Engineer: The target is a bacterial YlbF family regulator: MSEVERLTDELCRAIRTSREYAEYKEAYKILEQYPGLLRETNELRRQNFELQNSEDSDGMFDRVETFRKNYAELRKHQEVSDFLQAELCLARMVQSIGNAVTGCLDMNVDFLD

The starting binder is a nanobody, numbered sequentially along its chain: QVQLQESGGGLVQAGGSLRLSCAASGRTFGINIMAWFRQTPGKEREFVAAIIMNSGNTLYADSVKGRLTISRGNAKNTVSLQMNVLKPDDTAVYYCAAIPLMPDDGPDYWGQGTQVTVSS

This is the structural model for those sequences.
């Protein structure tokens, strides 16, 4: 195992033991006790994914507006709000790590011009 | 905490072309959609074009379809608007917008605008 591979494993272990991941898991465990809210929250998460990744763009602006209204209504439930916030915090941490990894290199990218 | 900077506006004769550019900087996590709007004095802002940053899918207002093209730029969180076959009716201040899908990621962000003037 290379030194890079070993440190990568250690980083993954640190992420799995992080406060962000622990709070995410606890918030999900609480939300699971409310199957109706869990289903609505998962539908919201699916819509967010589809809006970002869908190749069908018809009515996209209206769909974004509707999504944001539905988000605001659903997160009035504390269990949903706590879960979505915990998910966001975890996602931000992971993105920050990814940016640090890619940002530590001085690679010439002139060929992309 | 996101700043948008438009560039590329100016004066052009009817039938001509311009390319607008917009770069987002600052805390850009959660910016999922970038868009162009335009506004003439005394009127409300009008949607022009949008792109979903992750998938590259685009949307256009009917009034600009086939003439204007939104695309992702080479730099991260950059978009451009290629404007072809310009008409005097295209004269407006063009605004870049960055739209987070999740409201917790921030409000919609707007640039200062860049003037496009199409002469007869």
């Amino acid at each position: 195992m290379s030194e890079v591979e070993r440190l990568t494993d250690e980083l993954c272990r640190a992420i799995r033991t992080s406060r962000e991941y622990a709070e995410y898991k606890e918030a999900y465990k609480i939300l699971e006790q409310y199957p109706g809210l869990l289903r609505e929250t998962n539908e919201l998460r699916r819509q967010n994914f589809e809006l970002q990744n869908s190749e069908d763009s018809d009515g996209m602006f209206d769909r974004v507006e509707t999504f944001r209204k539905n988000y605001a209504e659903l997160r009035k439930h504390q269990e949903v709000s706590d879960f979505l916030q915990a998910e966001l915090c975890l996602a931000r941490m992971v993105q920050s790590i990814g940016n640090a990894v890619t940002g530590c290199l001085d690679m010439n990218v002139d060929f992309l011009d | 905490q996101v700043q948008l900077q438009e560039s590329g506006g100016g004066l052009v004769q009817a039938g001509g072309s311009l390319r607008l550019s917009c770069a987002a900087s600052g805390r850009t996590f959660g910016i999922n959609i970038m868009a162009w709007f335009r506004q003439t004095p005394g009127k409300e802002r009008e949607f022009v074009a949008a792109i979903i940053m992750n998938s590259g899918n685009t949307l256009y207002a009917d009034s600009v379809k086939g003439r204007l093209t939104i695309s992702r730029g080479n730099a991260k969180n950059t978009v451009s608007l290629q404007m072809n076959v310009l008409k005097p009716d295209d004269t407006a201040v063009y605004y870049c917008a960055a739209i987070p899908l999740m409201p917790d990621d921030g409000p919609d962000y707007w640039g200062q605008g860049t003037q496009v003037t199409v002469s007869s």

Where do they meet?

Analyst: On a largely helical surface spanning target N48 to N99, with a loop at S54 to S57. All structures and binding outcomes here are computed predictions, not measurements. Each variant is compared with the template, the best design so far.

Engineer: Binder N57, in CDR2, hydrogen-bonds to the backbone of target S54 and E55 and rests against E55. Is my colleague right to expect weaker binding from N57Y?

Analyst: Yes, predicted binding is weaker. No reliable pose emerges, so crowding of the loop is only a guess.

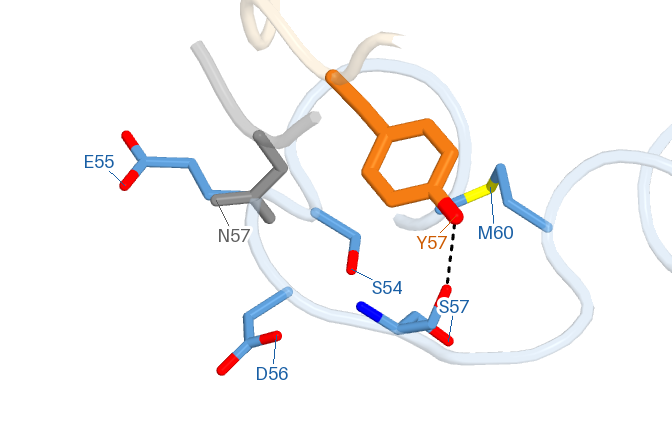
N57Y near target S54 to S57 and M60, with the old side chain gray, the new one orange and target residues blue. Each close-up shows one of several predicted models, with close polar atoms joined by dashes; the description keeps to bonds found in a majority of the models.

Engineer: Would N57A, at the same spot, help or hurt?

Analyst: It helps in the model and becomes the template. Alanine keeps the contact with target E55 without those hydrogen bonds, suggesting that small size matters more here.

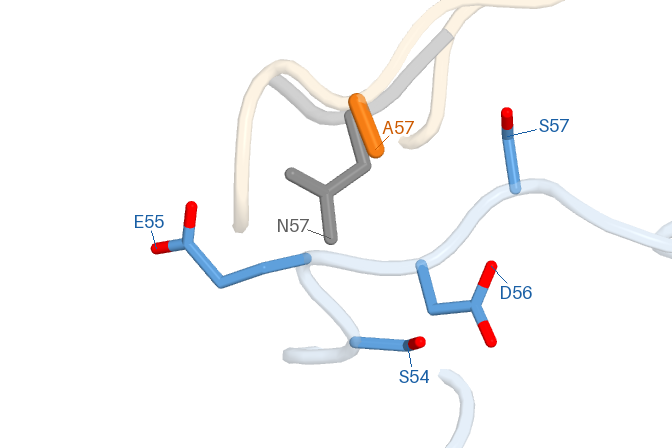
N57A beside target S54, E55, D56 and S57.

Engineer: In CDR3, binder P100 makes a backbone hydrogen bond to target R68. Does P100F cost us anything?

Analyst: No, predicted binding improves, and we keep it. That bond persists, and binder N54 and S55 gain hydrogen bonds to target N53 and Q52, respectively. The ring finds no partner, so the benefit may be indirect.

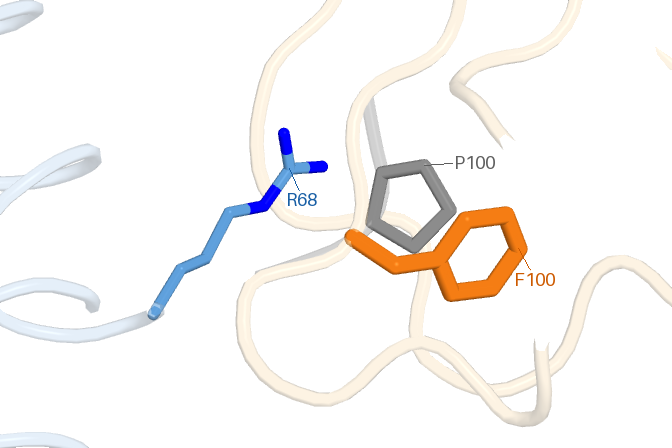
P100F beside target R68.

Engineer: Binder I52, in CDR2, lies against target Q52 and M60. How does I52G affect the favourability of binding?

Analyst: The computed favourability drops sharply, and the pose is uncertain. Removing the side chain probably leaves a hole in the interface.

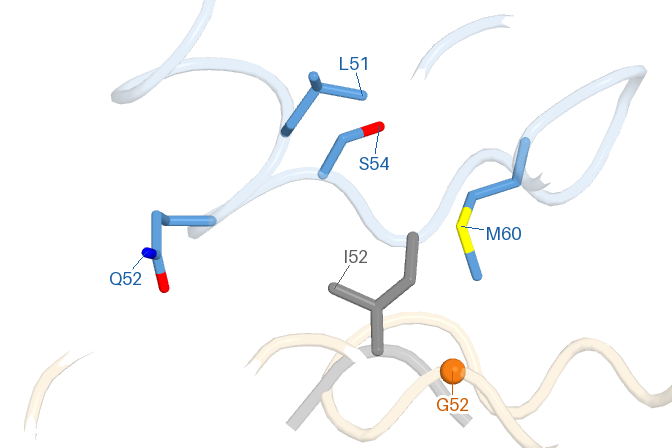
I52G with target L51, Q52, S54 and M60.

Engineer: In CDR3, P103 rests on target Y71, while G106 and P107 have no stable partner. Is the binder less sticky with P103G+G106A+P107D?

Analyst: No, it is predicted to be stickier, and this becomes the template. The G103 backbone hydrogen-bonds to target Y71 and R75, while A106 and D107 only graze Y71 and R68. Binder L101 now reaches target R68, and binder D104 gains a salt bridge to R75 and a backbone hydrogen bond to Q85. The loop may settle better, but no single change can take the credit.

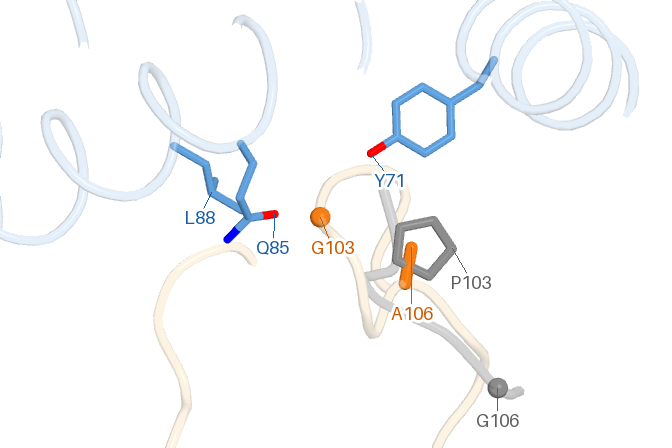
P103G+G106A near target Y71, Q85 and L88, with the old binder overlaid on the new pose.

Engineer: G103Y replaces that glycine, with its backbone bonds to target Y71 and R75. Is the prediction poorer, as my colleague suspects?

Analyst: Yes. Tyrosine meets target L84 and L88 and hydrogen-bonds to E87, but loses the R75 bond. Binder D104 also loses its links to R75 and Q85, which the new contacts apparently cannot offset.

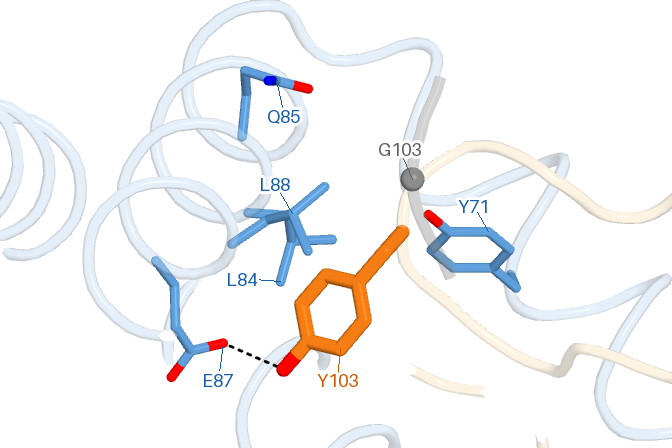
G103Y among target Y71, L84, Q85, E87 and L88.

Engineer: Binder L101 nestles against target L51, V64, F67 and R68. Would L101V help or hurt?

Analyst: Neither, in the prediction, so the template stands. Valine misses R68 but retains the three hydrophobic partners, which seems to be enough.

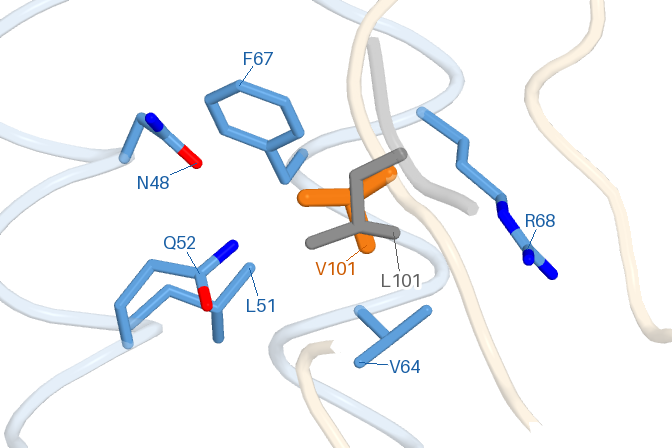
L101V among target N48, L51, Q52, V64, F67 and R68.

Engineer: Binder N32, in CDR1, touches and hydrogen-bonds to target Q52. Is there a cost to N32K?

Analyst: Yes, modelled binding falls. Lysine keeps both interactions, so the local contacts don't explain it. Farther off, binder D104 loses target Q85.

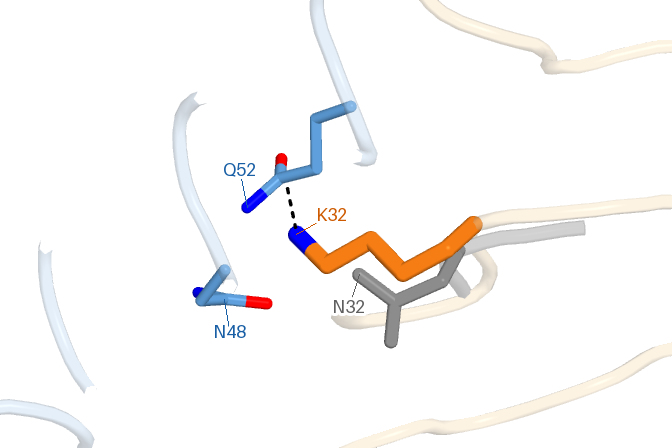
N32K beside target N48 and Q52.

Engineer: Back to binder G103, bonded to target Y71 and R75. What does G103S do to favourability?

Analyst: It goes down in the model. Serine preserves both bonds, yet the bond from binder D104 to target Q85 disappears. Even a small side chain may disturb the loop's shape.

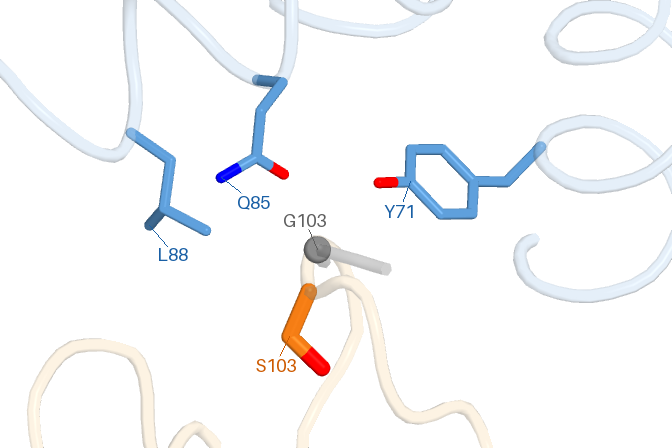
G103S near target Y71, Q85 and L88.

Engineer: Binder F29, in CDR1, sits against target L88, A91, R92 and Q95. Does F29Y make the binder less sticky?

Analyst: Yes, less sticky as predicted by the model. The ring keeps the same neighbours, so the contacts give no clear reason. Perhaps the hydroxyl is partly buried without a partner.

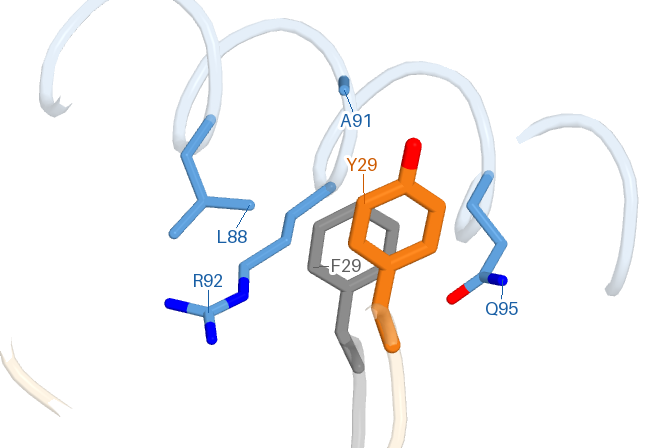
F29Y against target L88, A91, R92 and Q95.

Engineer: Binder N54 hydrogen-bonds to target Q52 and N53, the T58 backbone bonds to target S57, and M102 contacts target N48, F67 and Y71. My colleague expects N54Y+T58V+M102A to bind more poorly. Do you agree?

Analyst: Yes, the prediction is far poorer. V58 keeps its backbone bond, but Y54 touches its partners without hydrogen-bonding, and A102 reaches only Y71. Either loss could matter, and this variant cannot separate them.

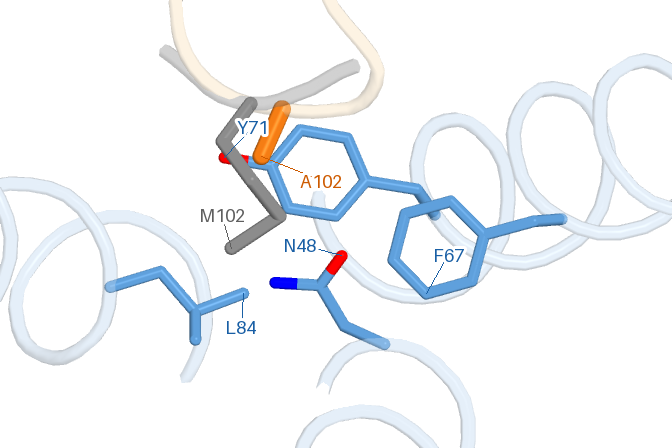
The M102A change near target N48, F67, Y71 and L84.

Engineer: Would I52W help or hurt, where the binder's isoleucine meets target Q52 and M60?

Analyst: It hurts predicted binding badly. Tryptophan adds target L51 and V64, but binder A50 loses M60 and F61, and binder L101 loses L51. With glycine also much worse, the space seems to suit a medium-sized side chain.

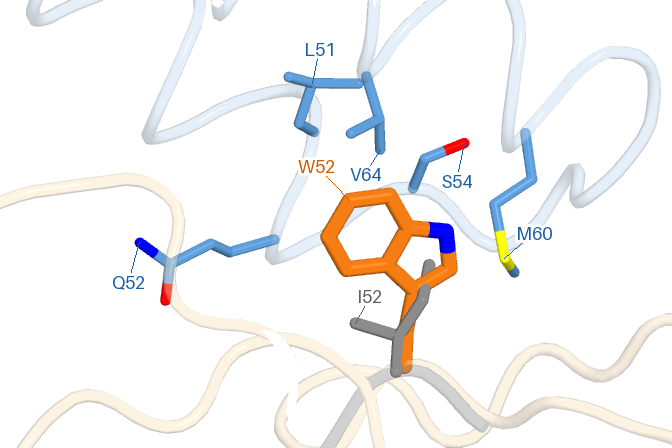
I52W among target L51, Q52, S54, M60 and V64.

Engineer: Binder D108, in CDR3, forms a salt bridge with target R68. Does D108R cost anything?

Analyst: Yes, a great deal of predicted binding. The bridge is gone, and arginine merely brushes target F61. Like charges probably repel where opposite ones paired.

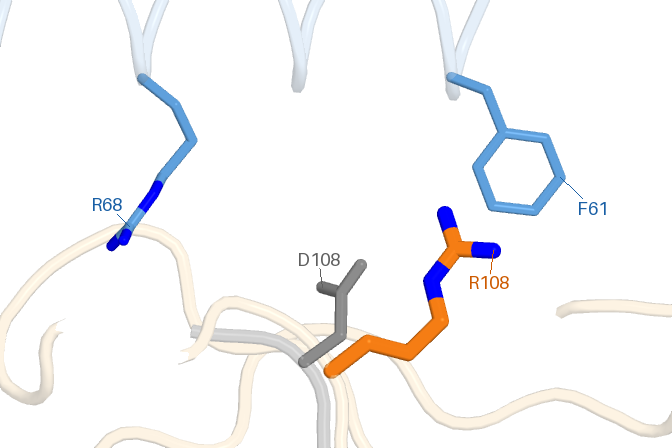
D108R near target F61 and R68.

Engineer: Binder S55, in CDR2, touches target N53 and hydrogen-bonds to the backbone of target Q52 and S54. How does favourability respond to S55F?

Analyst: It falls steeply in the model. Phenylalanine lies along target N53, S54 and E55 with neither bond. A large nonpolar ring likely suits this polar edge poorly.

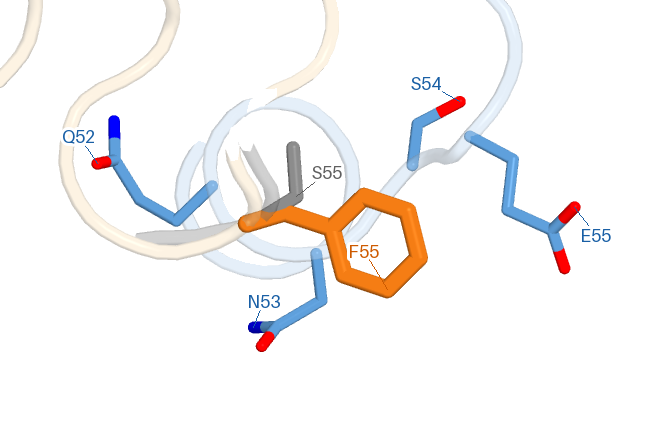
S55F beside target Q52, N53, S54 and E55.

Engineer: And with G103L, replacing the glycine bonded to target Y71 and R75, is the binder less sticky?

Analyst: Yes, that is the prediction. Leucine keeps only the Y71 bond, and binder D104 again loses its bond to target Q85. Tyrosine, serine and leucine all trail glycine, suggesting a need for its backbone freedom or its lack of bulk.

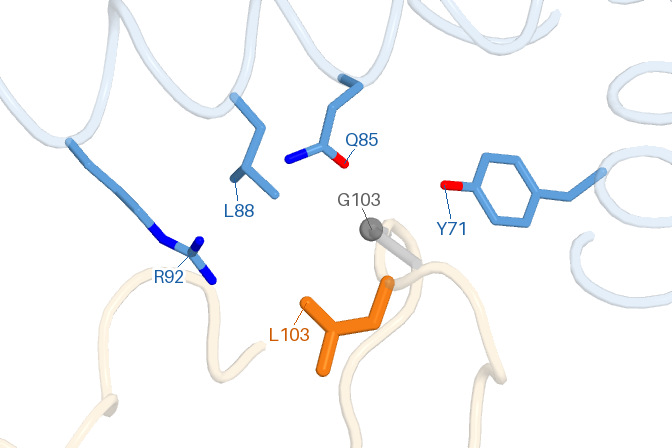
G103L near target Y71, Q85, L88 and R92.

Engineer: Binder L59 covers target M60 and F61, M102 contacts target N48, F67 and Y71, and A106 grazes Y71. Does L59Y+M102Q+A106P bind more poorly, as my colleague thinks?

Analyst: Yes, much more poorly in the model. Y59 loses M60, Q102 hydrogen-bonds to N48 but loses F67, and P106 leans on Y71. Reduced hydrophobic packing is a plausible cause, though the changes are not isolated.

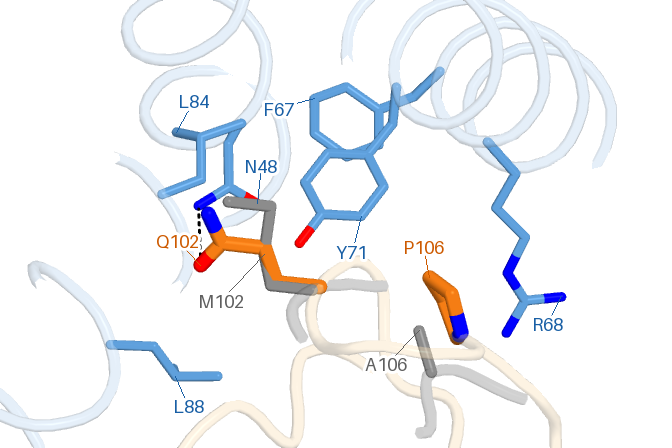
M102Q+A106P near target N48, F67, R68, Y71, L84 and L88.

Engineer: Which design comes out best?

Analyst: The one carrying N57A+P100F+P103G+G106A+P107D, with a confidently modelled interface and far better predicted binding than the start: QVQLQESGGGLVQAGGSLRLSCAASGRTFGINIMAWFRQTPGKEREFVAAIIMNSGATLYADSVKGRLTISRGNAKNTVSLQMNVLKPDDTAVYYCAAIFLMGDDADDYWGQGTQVTVSS

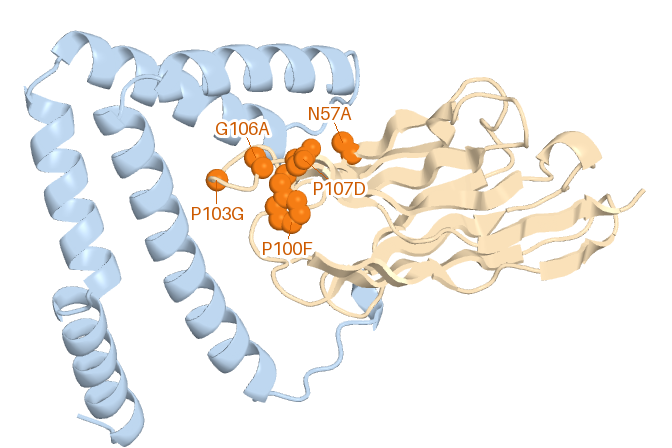
The final complex, with the target pale blue, the binder pale orange and side chains that differ from the start as orange spheres.

Engineer: What does this target want from a binder?

Analyst: The predictions favor medium-sized hydrophobic side chains in the middle: binder I52 against target M60, and leucine or valine at 101 against target L51, V64 and F67. Binder L59 and M102 extend that packing, though they are changed only in combinations. Binder F29 is preferred to tyrosine beside target L88, and F100 to proline in CDR3.

Around these, they favor acidic residues facing arginines, with binder D108 at target R68 and, untested by substitution, D104 at R75. They also favor compact binder residues at the edges: N32 and S55 for hydrogen bonding near target Q52, A57 by the target's loop, and glycine at 103.

The things to avoid are bulky rings at binder 52, 55 and 57, an empty space at 52, a positive charge at 32 or 108, and added side chains at 103. Extra contacts often fail to improve the prediction when existing ones are lost.